A tyrosine on a target helix sits at the centre of this site, with a second tyrosine one turn away and small alanines close by. The target is a ribosomal protein S18 acetylase RimI-like enzyme from Eubacteriales, possibly just one domain of it.

Target sequence: MEYRRATIHDVGQLAGIRVEMRNERENPQNSGTAEFYANTYRYFEQHLANDSFVAWVAVQDEEIIATSGIVFYSIPPVYSNITGSVAYIMNMYTKPTHRNKGIASALLSRLLEETRARNCTKITLNASEMGKPLYEKYGFQEAKNNMEYSLSF

The binder is a 93-residue minibinder, starting from this sequence: MEPYRVRPEEPYLTDLDPNGRYFLAVVYRVERLPGEGDEEELRRALEESFRRVLAEVLEEDYGLSEDDIEIEEVKVVKVGKNLYIVFVLFRKR

Here is the predicted structure of the unmutated complex.
């Protein structure tokens, strides 16, 4: 089992695994899956190249079997985040055949090292119920008062 | 004789780069038929079906043949238990 940062040479596999993950969680019945893949490919190609998205992966037999990622961005500072720098953890996925082996924990540790290397002190994510115990173990706390509005055009 | 039935979904063509590259992706549902088949046989079946789809899309959408393009990458990507994407990244000559 190898843990490493993803590069632009991994973009095709990363896009495919993200389709697999979103299909599992959202069950879209194939509607728009090719378009979703193409858009995901473009995202990873651009943002891995400019380091605004960082991915750590677990590799077995040259196959990526687990992924993780961070989006780095800036917002106006607040006193609790004086630099305004934010790391958003996302894209956490382990293929079903490799679950419950500590892989997600190993990937999360690598993502947290990335945030320290950038001196980023605000780290956020949107946890599934299954993922909450892991994140709480690492010191994440549930944030309240988040609101969401979806527009349809 | 074929241990698999591969079924292409509607292809999605877009330019990945406005000045030079095109992206064609096709979703495949795969049915395993009775018999012994392996991953190489499946990959070959997907690639053969994809070549036909690519030729149709090039002709219908651009009036091009495969001789008019330069292929940068072709890949078969598993995206579910019986679900695959085959895609090509190419430029017009």
């Amino acid at each position: 089992m190898e843990y490493r940062r993803a590069t632009i040479h991994d973009v095709g596999q990363l896009a495919g695994i993200r389709v697999e993950m979103r299909n599992e969680r959202e069950n879209p019945q194939n509607s728009g899956t090719a378009e979703f893949y193409a858009n995901t490919y473009r995202y990873f190609e651009q943002h891995l190249a400019n380091d605004s998205f960082v991915a750590w992966v677990a590799v077995q037999d040259e196959e990526i079997i687990a992924t993780s990622g961070i989006v780095f961005y800036s917002i106006p500072p607040v006193y609790s985040n004086i630099t305004g720098s934010v790391a958003y953890i996302m894209n956490m996925y382990t293929k079903p055949t490799h679950r419950n082996k500590g892989i997600a924990s190993a990937l999360l540790s690598r993502l947290l090292e990335e945030t320290r290397a950038r001196n980023c002190t605000k780290i956020t994510l949107n946890a599934s119920e299954m993922g909450k115990p892991l994140y709480e173990k690492y010191g994440f706390q549930e944030a309240k008062n988040n609101m969401e509005y979806s527009l349809s055009f | 004789m074929e241990p698999y039935r591969v079924r292409p979904e509607e292809p999605y063509l877009t330019d990945l780069d406005p000045n030079g590259r095109y992206f064609l992706a096709v979703v495949y549902r795969v049915e395993r038929l009775p018999g012994e088949g392996d991953e190489e046989e499946l990959r070959r079946a997907l690639e053969e079906s994809f070549r036909r789809v690519l030729a149709e899309v090039l002709e219908e959408d651009y009036g091009l043949s495969e001789d008019d393009i330069e292929i940068e990458e072709v890949k078969v990507v598993k995206v579910g238990k019986n679900l695959y994407i085959v895609f090509v990244l190419f430029r017009k000559r």

Its strands face the two target tyrosines, Y37 and Y41. All structures and binding outcomes here are computed predictions, not measurements. Each variant is compared with the working design, the best so far, and every swap is in the binder.

## Variant 1: V77N, I85V

Binder V77 grazes target G12, G16 and Y37, while I85 rests against Y37. The variant is level with the working design in silico. N77 hydrogen-bonds to the tyrosine and V85 still meets it, so a smaller hydrophobic side chain seems sufficient at 85.

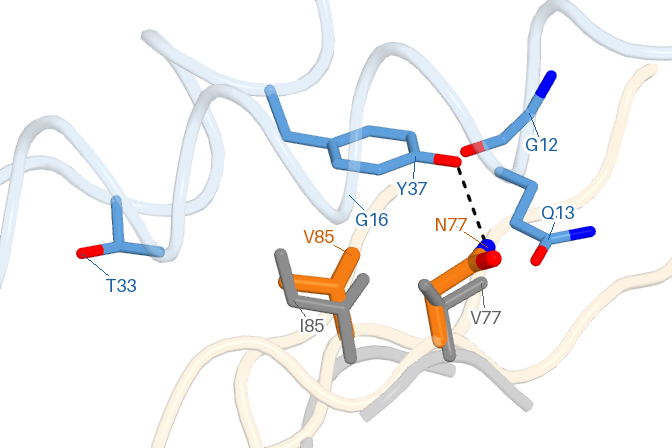
V77N and I85V near target G16 and Y37, with old side chains gray, new ones orange and target residues blue. These views use one predicted model apiece and draw its polar contacts as dashes; some don't hold up in repeat predictions, and the text doesn't count them.

## Variant 2: E9V, Y12H

Binder E9 brushes target N30, and Y12 lies across target A34, E35 and A38. Predicted performance hardly moves. Neither new residue keeps a lasting contact, but binder E10 gains hydrogen bonds to the backbone of target T33 and A34, which may compensate.

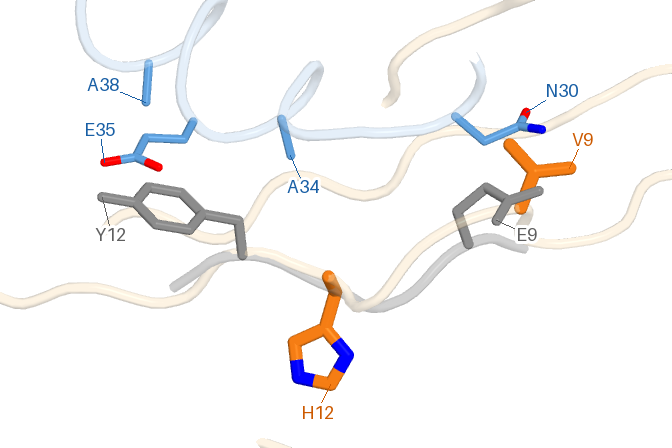
E9V and Y12H near target N30, A34, E35 and A38.

## Variant 3: Y12L, F23I

Binder Y12 covers target A34, E35 and A38, and F23 nestles among target Y37, A38 and Y41. The result is a computed tie. L12 keeps A34 and E35, while I23 only skims the helix, suggesting that neither aromatic ring is essential.

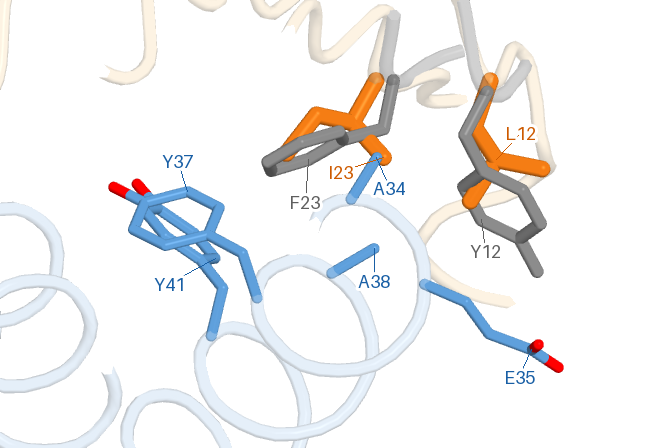
Y12L and F23I beside target A34, E35, Y37, A38 and Y41.

## Variant 4: A25E, R29G, F87L

Binder A25 just reaches target A34, R29 leans on target N30, and F87 meets both target tyrosines. This variant underperforms badly in silico, yielding no reliable complex. A glutamate may be too large and charged for the space beside A34, and glycine may loosen the strand, but neither is tested alone.

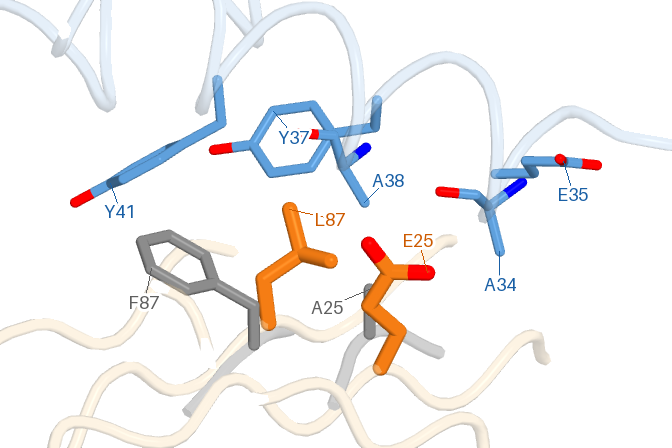
A25E and F87L near target A34, E35, Y37 and Y41.

## Variant 5: L16I, V79A, F87L

Binder L16 touches target Y41 and R42, V79 sits against target G16 and V19, and F87 contacts both tyrosines. The prediction is essentially unchanged. I16 retains only R42, while A79 and L87 keep their partners. Since leucine is tolerated at 87, the other swaps become likelier culprits in variant 4.

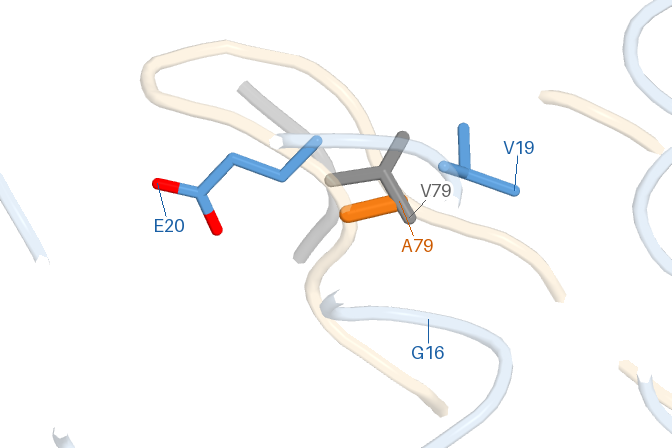
V79A beside target G16, V19 and E20.

## Variant 6: R21E, F23V, L83A

Binder R21 forms a salt bridge with target E45, F23 sits among target Y37, A38 and Y41, and L83 grazes target N23. In silico the variant falls far short, with no dependable binding mode. E21 would face another negative charge, and valine may underfill position 23, though the causes cannot be separated.

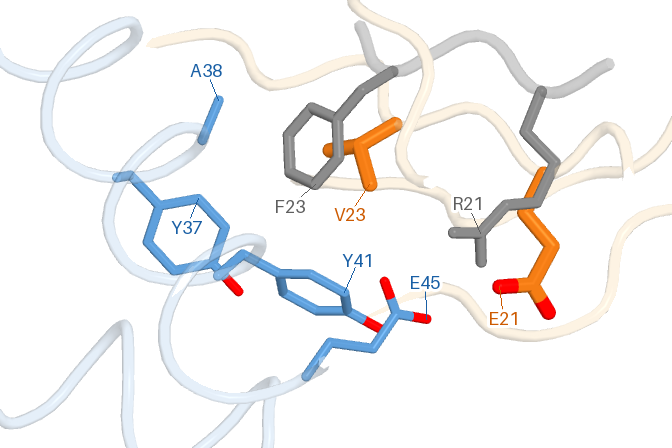
R21E and F23V near target Y37, A38, Y41 and E45.

## Variant 7: Y12F, L83N

Binder Y12 spans target A34, E35 and A38, while L83 has little contact with target N23. The variant matches the working design in silico. F12 keeps the same partners, so the hydroxyl appears dispensable, and N83 hydrogen-bonds to target N30 without evident benefit.

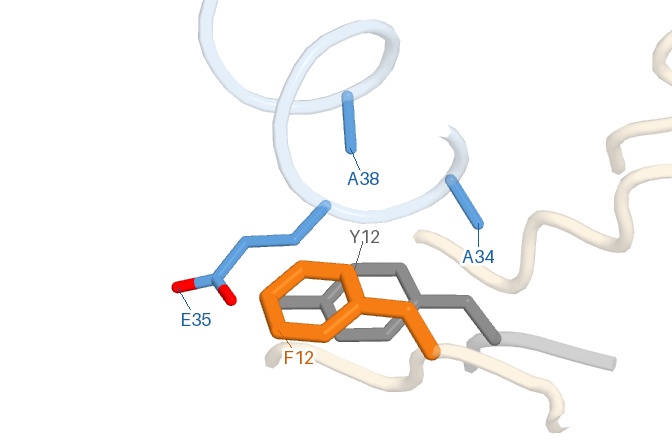
Y12F beside target A34, E35 and A38.

## Variant 8: E10D, K78Y

Binder E10, in a loop, has no consistent target partner, and K78 brushes target E20. The pair outperforms the working design in silico and is carried forward. D10 hydrogen-bonds to the backbone of target G32, while Y78 only skims target G16 and E20. The shorter acid may be better placed to reach the backbone, although either swap could contribute.

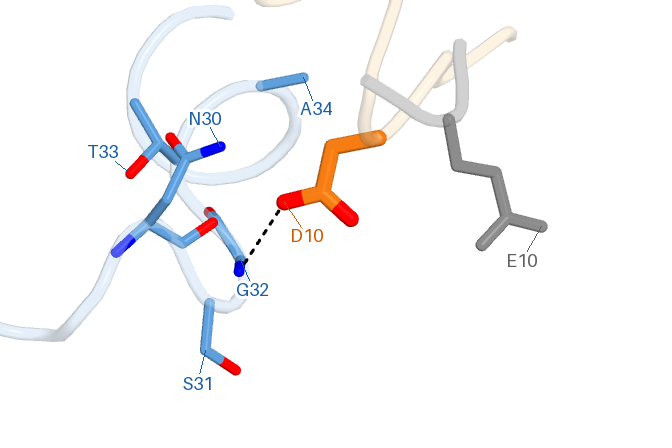
E10D near target G32, T33 and A34.

## Variant 9: K81Y, I85N

Binder K81 lightly touches target N27, and I85 presses against target Y37. The variant underperforms by a wide margin in silico, and no convincing complex emerges. Valine is tolerated at 85, so a polar amide against the ring is a plausible problem, though the bulky Y81 may share the blame.

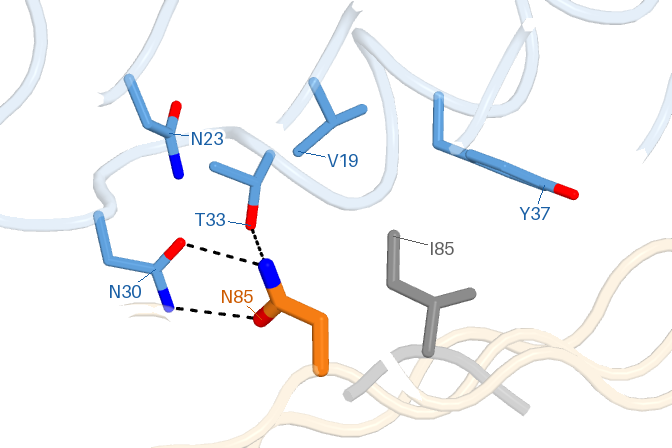
I85N near target V19, T33 and Y37.

## Variant 10: F23M, R29Q, F87V

Binder F23 contacts target Y37, A38 and Y41, R29 now just brushes target N30, and F87 meets both tyrosines. Together these swaps outperform the working design in silico, and all are kept. M23 preserves the old contacts, Q29 holds none, and V87 retains only Y37. Flexible methionine and compact valine may fit around the rings more easily, but the contacts alone do not explain the gain.

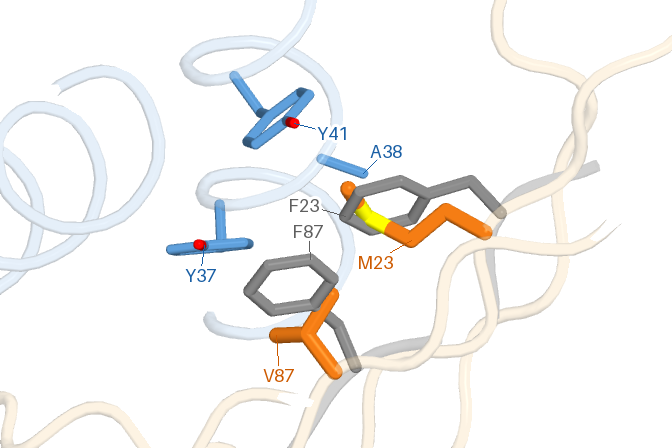
F23M and F87V beside target Y37, A38 and Y41.

## Variant 11: V27A, Y78R

Binder V27 rests on target T33 and A34, and Y78 grazes target G16 and E20. The computed outcome is a draw. A27 thins its contact and R78 only brushes E20, so tyrosine at 78 appears unnecessary, which hints that D10 matters more in variant 8.

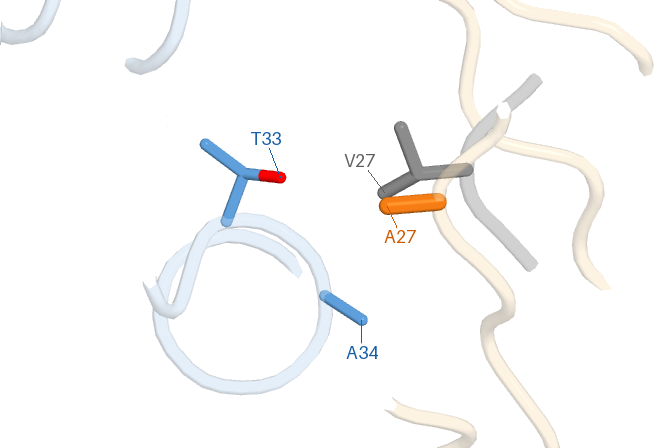
V27A beside target T33 and A34.

## Variant 12: V27T, V77N

Binder V27 lies against target T33 and A34, and V77 now leans on target Y37. The variant neither gains nor loses in silico. T27 makes only light contact, N77 meets target G16, and the backbone of binder V79 hydrogen-bonds to target N23. Both swapped positions seem to accept a small polar group.

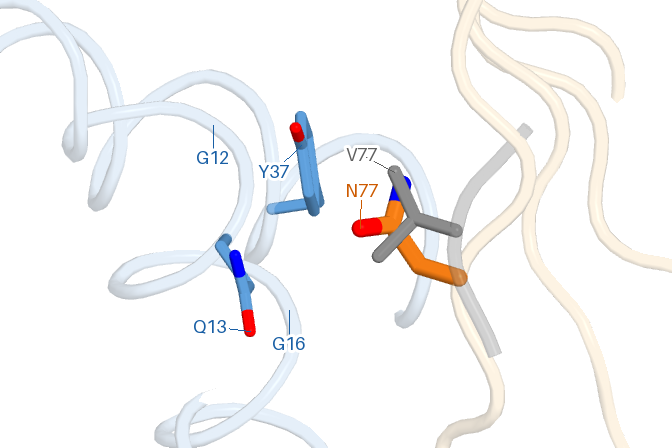
V77N near target G12, G16 and Y37.

## Variant 13: D10Y, Y12N, K81A

Binder D10 now hydrogen-bonds to the backbone of target T33 and A34, Y12 covers target A34, E35 and A38, and K81 skims target P28 and N30. This combination underperforms heavily in silico. Y10 loses the backbone bonds, N12 loses A38, and A81 has no regular partner. Binder T14 also gives up its hydrogen bond to target R42. Position 12 tolerates several substitutions, so losing the aspartate is a likely, though unproven, cause.

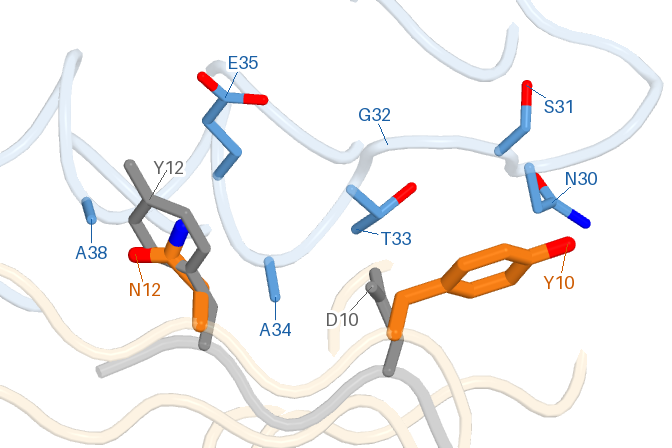
D10Y and Y12N near target T33, A34, E35 and A38.

## Variant 14: Y12E, A25G, V77A

Binder Y12 lies over target A34, E35 and A38, A25 now sits against A34, and V77 contacts target Y37. In silico, the variant underperforms. E12 brings a negative charge near E35, G25 nearly loses A34, and A77 keeps Y37. The bond from binder T14 to target R42 disappears here too. Charge repulsion and a more flexible strand could both contribute.

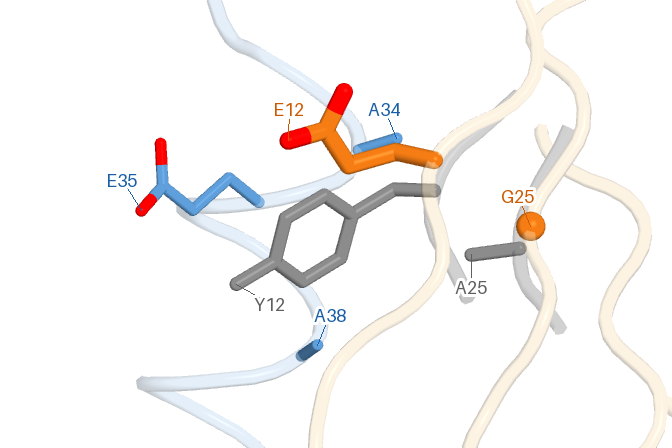
Y12E and A25G beside target A34, E35 and A38.

## Variant 15: L54M, K75D

Neither binder L54, in a helix, nor K75, on a strand, holds a target contact. The variant outperforms in silico and becomes the working design. M54 and D75 also lack lasting partners, so contacts do not explain the result; an effect on the binder's fold or charge is possible.

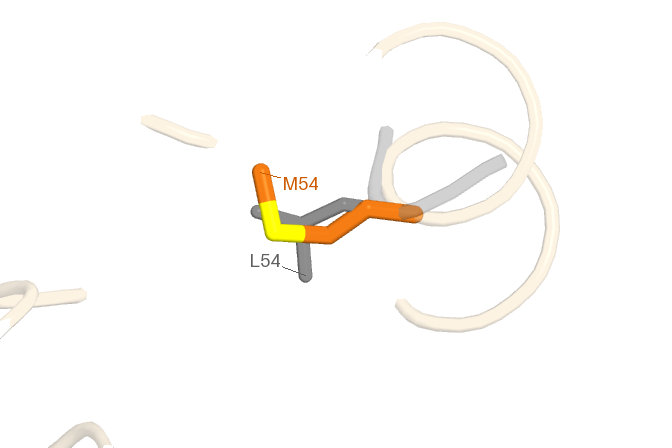
L54M, with no target residue close enough to be drawn.

## Variant 16: G80Y, L83M

Binder G80 grazes target E20, and L83 now rests against target N30. These swaps underperform the working design in silico. Y80 reaches target N23 and E24, and M83 keeps N30, but binder V79 loses target G16. The added ring may nudge the strand out of place.

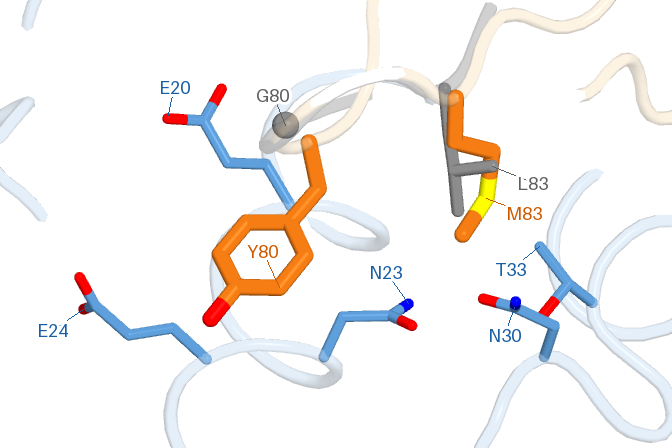
G80Y and L83M near target E20, N23, E24 and N30.

## Variant 17: M23I, E47V

Binder M23 contacts target Y37, A38 and Y41, while E47, in a helix, has no regular partner. Predicted performance holds steady. I23 keeps A38 and Y41 but loses Y37, and V47 stays unengaged. As in variant 3, isoleucine seems adequate at 23.

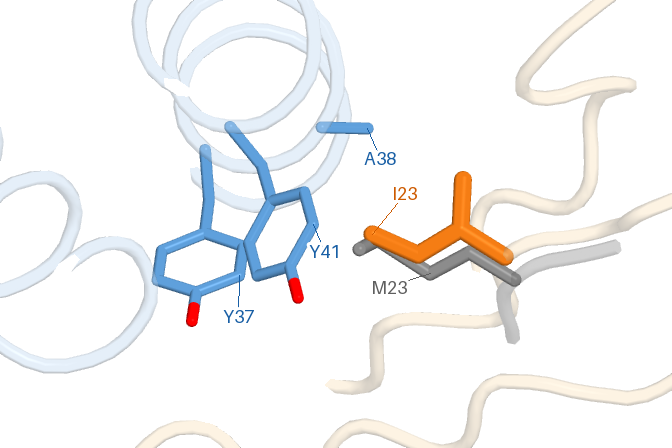
M23I beside target Y37, A38 and Y41.

## What the predictions favor

The best design overall is variant 15, which carries E10D, F23M, R29Q, L54M, K75D, K78Y and F87V. It far outperforms the starting design in silico, and its interface is predicted with confidence.

Final sequence: MEPYRVRPEDPYLTDLDPNGRYMLAVVYQVERLPGEGDEEELRRALEESFRRVMAEVLEEDYGLSEDDIEIEEVDVVYVGKNLYIVVVLFRKR

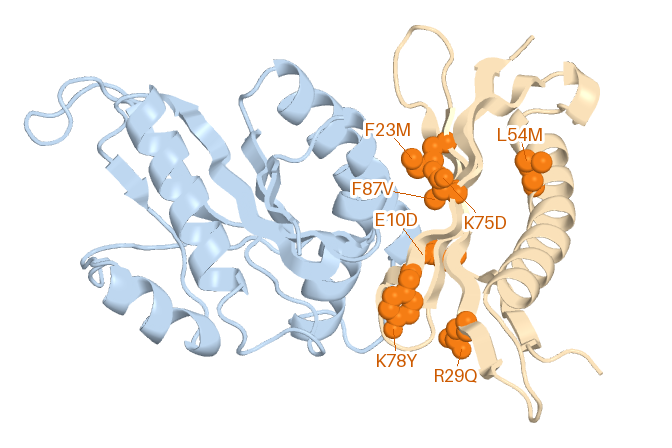
The final complex, with the target pale blue, the binder pale orange and side chains that differ from the start as orange spheres.

The predictions favor a hydrophobic surface around target Y37 and Y41, supplied by binder L16, M23, V77, I85 and V87; it need not be aromatic. Binder V27 and V79 extend it toward target A34 and V19, and both tolerate alanine. Position 12 suits an aromatic residue or leucine over target A34 and E35.

Polar contacts frame this core: binder D10 bonds to the backbone of target T33 and A34, T14 and the backbone of D15 bond to target R42, and R21 pairs with target E45.

Because the swaps come in groups, the cautions are inferences. The predictions favor avoiding acids at binder 12 and 21, which face target glutamates, a polar residue at 85, and tyrosine at 10, 80 or 81. They also favor keeping alanine at 25, close against the target helix, over glutamate or glycine.